# Mutating a minibinder against Cytochrome C2

Target, listed as Cytochrome C2 from Pseudomonadota: MTITRIDQNGRRSRAVVHQGTIYFAGQVGDDWTCGAAEQAAQALARVDRILAELGSDRSKVLSATIWLKSMQDYDAVNAVWDQWIDRNACPARAAGVVEMADPNILVEFILIAAQ

Starting minibinder, 94 residues: DPPYVTGREFRTLMYAVAREHLARISDPAERERVREAYLAAIAEYGGRDPDDKRGLELIPRAEFDAIVVALARQIGLDPDRFLAYVRRQLRARQ

The predicted pose of the binder on its target:
Amino acid sequence: MTITRIDQNGRRSRAVVHQGTIYFAGQVGDDWTCGAAEQAAQALARVDRILAELGSDRSKVLSATIWLKSMQDYDAVNAVWDQWIDRNACPARAAGVVEMADPNILVEFILIAAQ
Amino acid sequence: DPPYVTGREFRTLMYAVAREHLARISDPAERERVREAYLAAIAEYGGRDPDDKRGLELIPRAEFDAIVVALARQIGLDPDRFLAYVRRQLRARQ
Repeated sequence: MTITRIDQNGRRSRAVVHQGTIYFAGQVGDDWTCGAAEQAAQALARVDRILAELGSDRSKVLSATIWLKSMQDYDAVNAVWDQWIDRNACPARAAGVVEMADPNILVEFILIAAQ
Repeated sequence: DPPYVTGREFRTLMYAVAREHLARISDPAERERVREAYLAAIAEYGGRDPDDKRGLELIPRAEFDAIVVALARQIGLDPDRFLAYVRRQLRARQ
């Protein structure tokens, strides 16, 4: 059984592939000075790049856990999410509030996808 | 005053400082220029990856001050006033 590890930095892989399943590290925005909608868009754009690199796409996302710093951003993040997903292949999903690794991070996506 | 600031403390602080400053800039071209300057300074300490080990680096206070002064000059702020402000914000978070 082959395990493929993408973009390792000594603490985590950005994604791990095993048995045709992609396990993403938590994905955050590139620029934490931005509001939640922009951070969400940035994070999901990185997911797109990694999916494409691994021969996958948004229609193959199986599970999504969405961490929010605050429920005040729930609707803004959902607006970005709803435009991003494949509406014919919605993943299993949960969203909730957590204490983020940095207080400037407003949203984080934890995804599992099929290759 | 602690003799060091960690990379994580620097990053967290400077994101907050940047957000406050950017909110007061109405001209989009100026806002983008200032935003890029903050992001470049923050990036030295892993500013977009919370798992980047550079967050553990210790920044001597003299180096921290020099970074803040250089940034102020780059974005057109009075270095002495900006440094004093940033130092106050650092103390408020410690």

The site is mostly loops. The target presents a basic stretch from Asn9 to Arg14, a loop bearing Asp31, Trp32 and Thr33, and another from Ala101 to Ile105. The binder's first helix lies against the latter two, its second helix reaches target Asp31, and the loop around binder Asp49 faces the basic stretch. All structures and outcomes here are computed, and none is measured.

## A41V+R48T+D65E

This mutant's affinity is estimated to be higher than that of the starting design. Binder positions 41 and 65, in the second and third helices, make no lasting target contact before or after. In the binder's loop, Arg48 grazes target Val28, Gly29, Asp30 and Trp32, whereas the shorter threonine brushes only Trp32. Binder Asp49 also loses its hydrogen bond to target Asn9. The contacts do not explain the gain, but all three mutations enter the current lead.

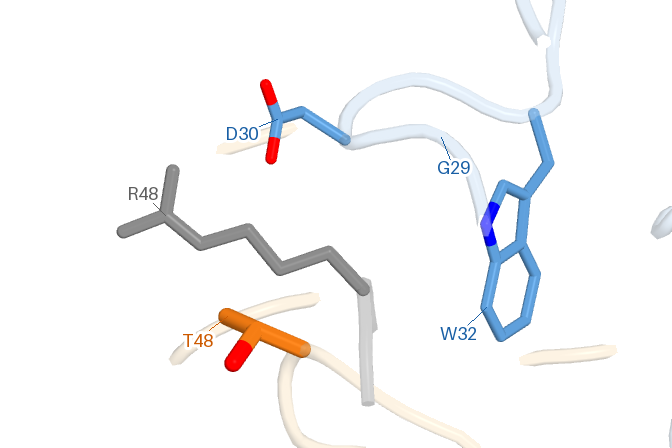
R48T near target Gly29, Asp30 and Trp32, with the old side chain gray, the new one orange and target residues blue. In every panel, a dashed line is a polar contact in that particular model; only those that persist from model to model count as bonds in the text.

## Y15H+R19K

Following Y15H+R19K, the target is predicted to be bound better than by the current lead. Both mutations lie in the first helix. His15 keeps the tyrosine's packing against target Trp32 and Asn104 but leaves Thr33. Lys19 now rests on that threonine, retaining the arginine's hydrogen bond to target Asn104 but not the one to the Trp32 backbone. Binder Arg11 loses its salt bridge to target Asp102. The smaller pair may fit these loops more comfortably, and both are carried forward.

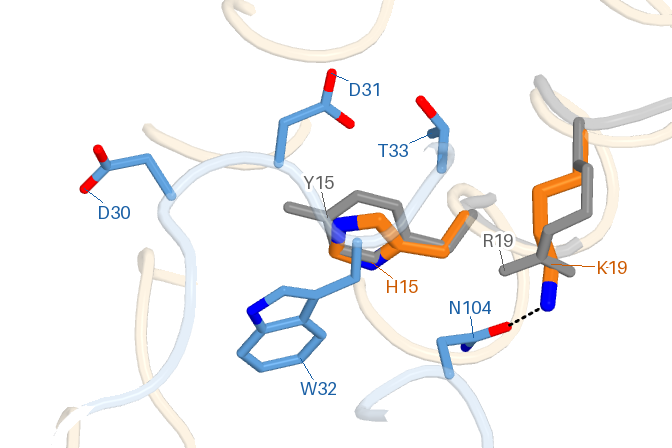
Y15H+R19K beside target Trp32, Thr33 and Asn104.

## L22T+R35Q+D49E

For this mutant, the modelled strength of binding shrinks sharply. Thr22, in the first helix, loses the leucine's contact with target Thr33. In the second helix, Gln35 trades a salt bridge with target Asp31 for hydrogen bonds to Asp31 and Thr33. Binder Glu49 preserves the aspartate's salt bridges to target Arg12 and Arg14, and binder Asp51 gains one to target Arg11. The losses at 22 and 35 are plausible causes, although the longer acid may also cost something.

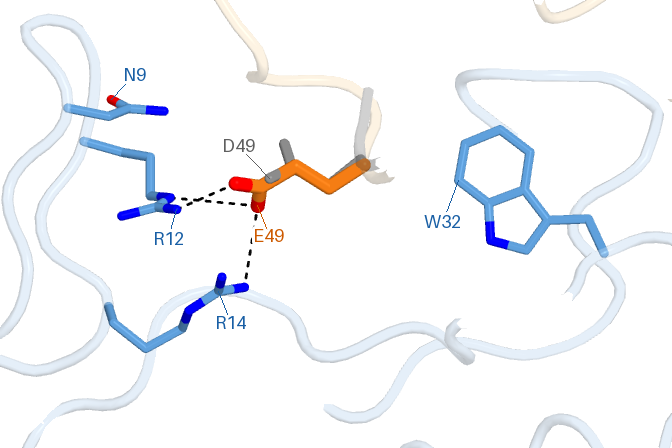
D49E with target Asn9, Arg12, Arg14 and Trp32.

## A16S+R35G

The estimated affinity is lower than the current lead's. Binder Ser16 hydrogen-bonds to target Asn104, which the alanine only grazes, but Gly35 has no side chain to pair with target Asp31. Binder Pro50 also loses contact with target Ala101. The missing salt bridge probably outweighs the new bond, and glycine may loosen the second helix.

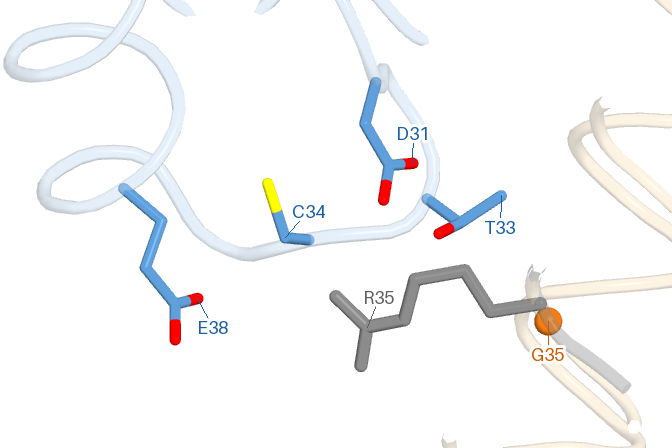
R35G with target Asp31, Thr33, Cys34 and Glu38.

## A18G+K53L

After these mutations, the target is expected to be bound better than by the current lead. Binder position 18 remains in glancing contact with target Thr33. In the loop, Leu53 lies against target Gly10 and Arg11, as the lysine does, while binder Lys19 loses its hydrogen bond to target Asn104. Leucine may help by keeping the packing without placing a positive charge beside an arginine, though its effect is not isolated. Both mutations join the current lead.

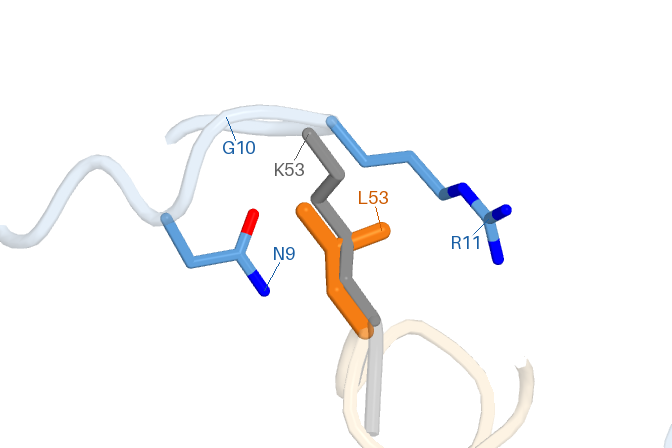
K53L against target Asn9, Gly10 and Arg11.

## E20V+R87Q

Here the predicted strength of binding persists at about the same level. Binder positions 20 and 87, in the first and fourth helices, have no steady contact with the target in either form. The current lead is retained.

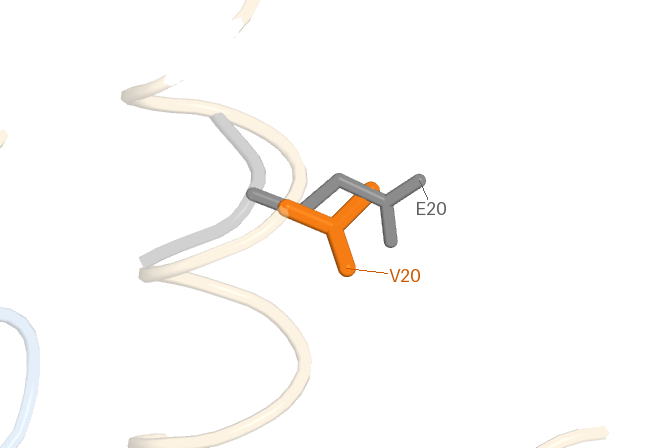
E20V, with no target residue close enough to draw.

## T48G+R54K

This mutant's affinity is estimated to be close to the current lead's, and it is not adopted. Binder Thr48 skims target Gly29, Asp30 and Trp32, and glycine skims only Trp32. Neither arginine nor lysine at loop position 54 engages the target. The threonine side chain thus seems to contribute little.

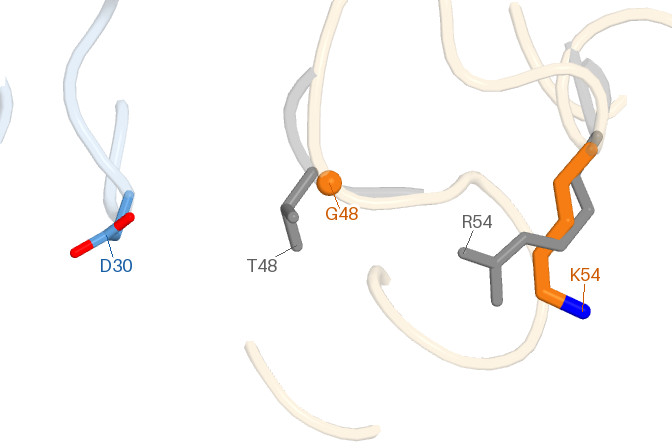
T48G+R54K near target Asp30.

## L13V+L56D

Following L13V+L56D, the target is predicted to be bound far worse than by the current lead. Binder position 13 has no steady target contact either way, and loop position 56 loses only a faint touch on target Arg11. Yet the interface shifts. Binder Asp49 loses its salt bridge to target Arg14, and binder Thr12 and Pro50 stop packing against target Asp102 and Ile105, respectively. New links from binder Arg11 to target Asp102 and binder Asp49 to target Asn9 do not compensate. Perhaps the leucines support the binder's own fold and so position its loop.

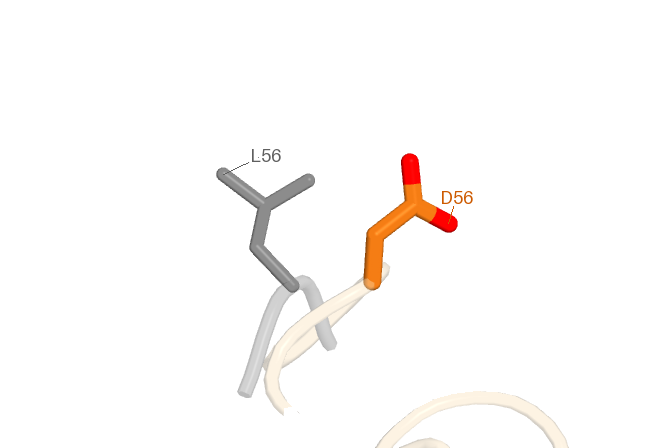
L56D, with the old binder laid onto the new pose and no target residue near enough to draw.

## H21N+V69R

Computed binding strength holds roughly steady. Neither binder position, in the first and third helices, has a persistent target contact before or after, so the added charge has no evident partner. The current lead stays.

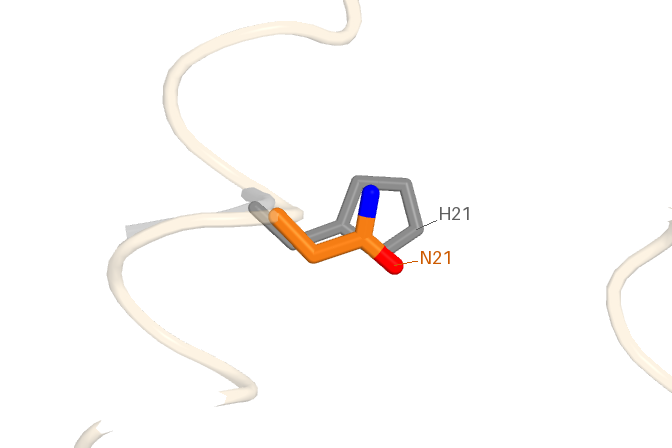
H21N, with no target residue within drawing range.

## R35E+D51Q

The estimated affinity is far below the current lead's. There, binder Arg35 pairs with target Asp31, while binder Asp51 lies against target Arg11 and Arg12 and makes a backbone hydrogen bond to Asn9. The mutant cannot be placed reliably on the target, so its contacts are unknown. Charge offers a likely explanation: an acid would now face target Asp31, and another is removed from the basic stretch.

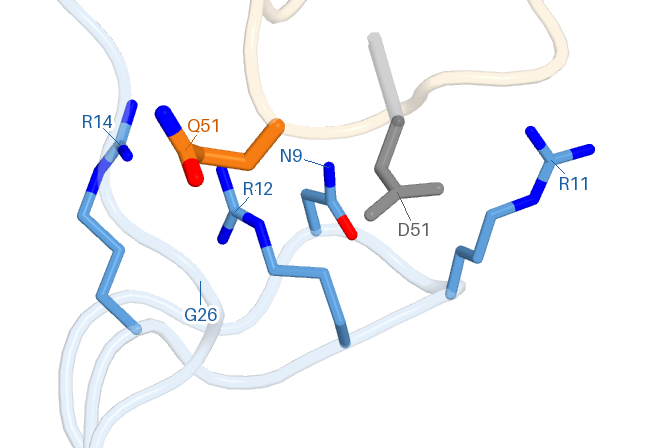
D51Q, with the mutant laid onto the earlier design's pose, near target Asn9, Arg11, Arg12 and Arg14.

## H15L+P50Y

With H15L+P50Y, the target is expected to be bound much less well than by the current lead. Binder Leu15 retains the packing against target Trp32 and Asn104. Binder Tyr50 keeps the proline's contacts with target Trp32 and Ile105, reaches Val28 and Ala101, and hydrogen-bonds to Glu108. Binder Arg11 and Lys19 regain their polar links to target Asp102 and Asn104, but binder Thr12 loses its backbone hydrogen bond to Asn104. The broader contact may not make up for losing proline's rigidity or histidine's polar ring.

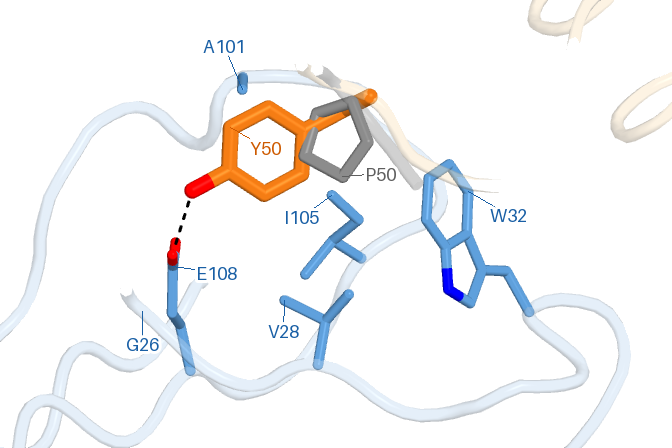
P50Y among target Val28, Trp32, Ala101, Ile105 and Glu108.

## H15Y+D49N

Modelled binding strength falls steeply. Binder Tyr15 recovers its contact with target Thr33, and the polar links of binder Arg11 and Lys19 return, though binder Thr12 stops packing against target Asp102. Neutral Asn49 merely grazes target Arg12, Arg14 and Trp32, forming no salt bridges. Since asparagine is about the size of aspartate, the lost charge is the main suspect, although the reversion at 15 may contribute.

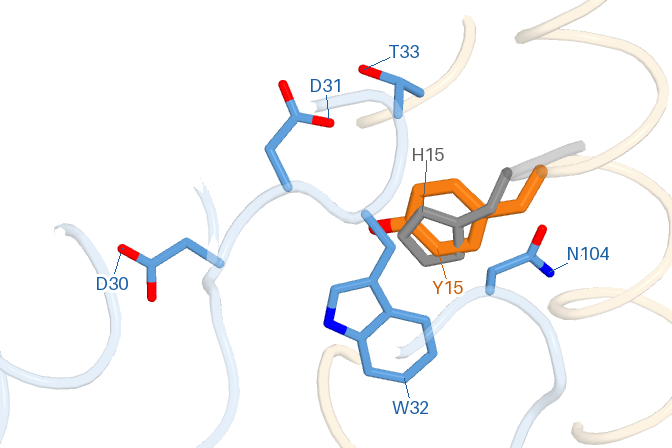
H15Y beside target Trp32, Thr33 and Asn104.

## R35Q+D51T+L53G

This mutant's affinity is estimated to be far lower than the current lead's. Binder Gln35 reduces the salt bridge with target Asp31 to a hydrogen bond. Binder Thr51 stays against target Arg11 and Arg12 and hydrogen-bonds to Asn9 and Arg11, but carries no charge. Gly53 gives up the leucine's packing against target Gly10 and Arg11. Hydrogen bonds appear to be a poor exchange for charge and packing together.

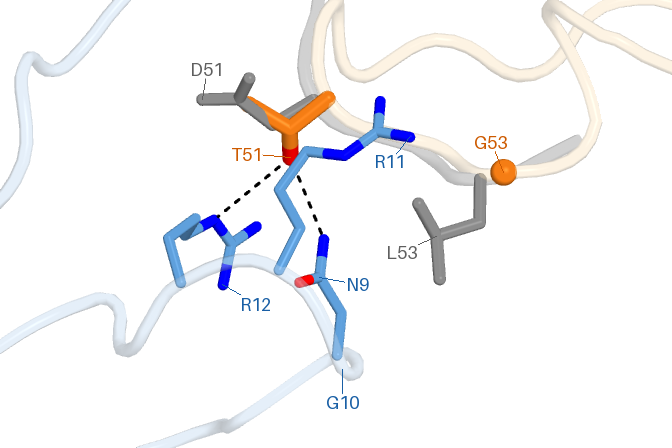
D51T+L53G with target Asn9, Gly10, Arg11 and Arg12.

## D49Q+L53P

Following these loop mutations, the target is predicted to be bound worse than by the current lead. Binder Gln49 abandons target Arg12 and Arg14 for a hydrogen bond to the Gly29 backbone. Binder Pro53 meets target Asn9 instead of Gly10 and Arg11, and binder Pro50 picks up target Val28. This again suggests that the basic stretch favors an acid opposite it.

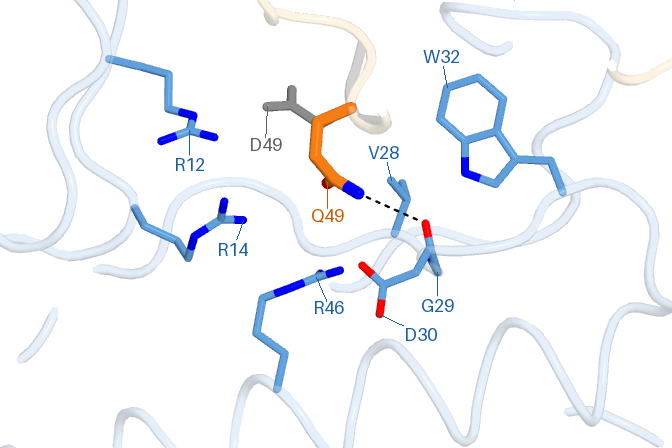
D49Q with target Arg12, Arg14, Gly29 and Trp32.

## A16S+L39F+L53F

For this mutant, the computed strength of binding shrinks. Binder Ser16 and Lys19 gain hydrogen bonds to target Asn104. In the second helix, Phe39 extends the leucine's contact with target Asp31 to Asp30, while binder Phe53 still covers target Gly10 and Arg11. No lost contact explains the decline, though the rings may be too bulky for these polar surfaces.

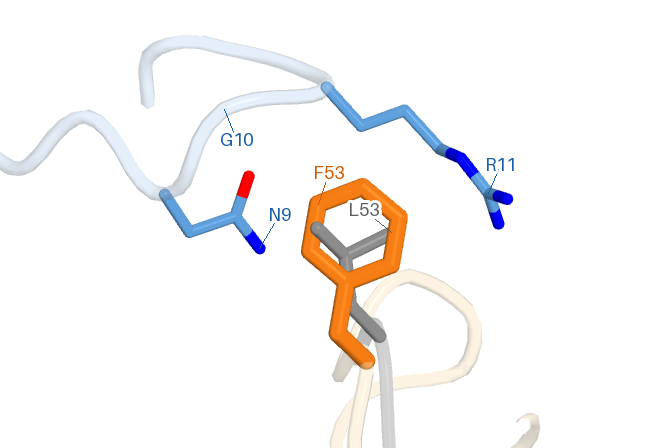
L53F against target Asn9, Gly10 and Arg11.

## A16E+L39N+L53F

The estimated affinity is much lower than the current lead's. Binder Glu16 only brushes target Pro103 and Asn104, binder Asn39 adds a hydrogen bond to target Asp31, and binder Phe53 spreads onto target Asn9. The polar links of binder Arg11 and Lys19 reappear. These gains do not account for the result. One possibility is that Glu16 brings an unpaired charge near target Asp102.

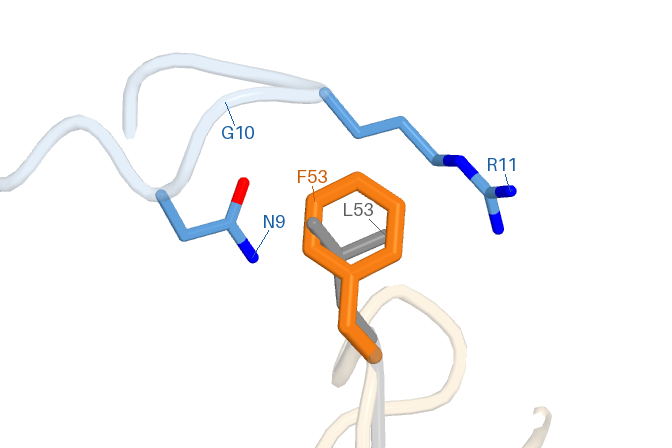
L53F alongside target Asn9, Gly10 and Arg11.

## R35Q+L53F

After R35Q+L53F, the target is expected to be bound less well than by the current lead. Binder Phe53 keeps the leucine's contacts with target Gly10 and Arg11, while Gln35 again replaces the salt bridge to target Asp31 with a hydrogen bond. The lost charge fits the other results at 35, but every mutant with Phe53 also fares worse, so the two effects cannot be separated.

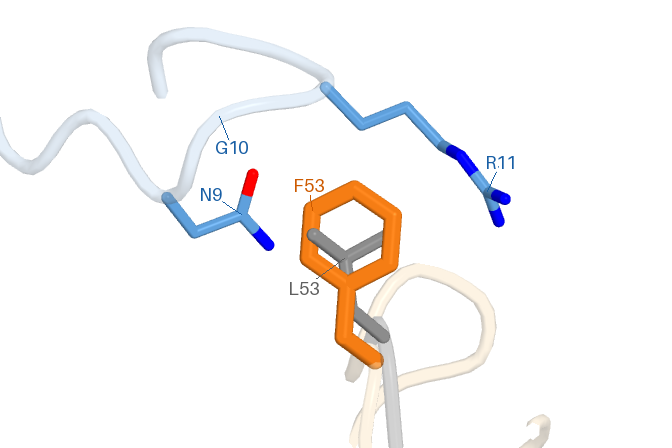
L53F near target Asn9, Gly10 and Arg11.

## The final design and what the target wants

The best design combines A41V+R48T+D65E, Y15H+R19K and A18G+K53L. It is predicted to bind far better than the start, with a confidently modelled interface.

Final sequence: DPPYVTGREFRTLMHAVGKEHLARISDPAERERVREAYLAVIAEYGGTDPDDLRGLELIPRAEFEAIVVALARQIGLDPDRFLAYVRRQLRARQ

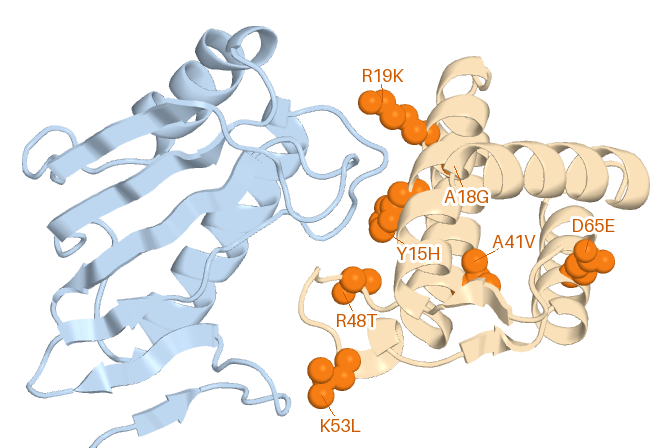
The final complex, with the target pale blue, the binder pale orange and side chains that differ from the start as orange spheres.

The predictions favor complementary charges: binder Arg35 against target Asp31, binder Asp49 against target Arg12 and Arg14, and probably binder Asp51 beside the same basic stretch. They also favor compact packing, with binder Pro50 on target Trp32 and Ile105, and binder leucines 22, 39 and 53 on target Thr33, Asp31 and Gly10–Arg11, respectively. Along the first helix, binder Arg11, His15 and Lys19 cover target Trp32 and Thr33, while the small, polar binder Thr12 hydrogen-bonds to target Asp102 and Asn104.

Because the mutations come in groups, individual preferences remain inferences. On balance, the predictions argue against neutralizing or reversing the charges at binder positions 35, 49 and 51, placing aromatic rings at 39, 50 or 53, or replacing Leu13 and Leu56 together, even when such changes add contacts.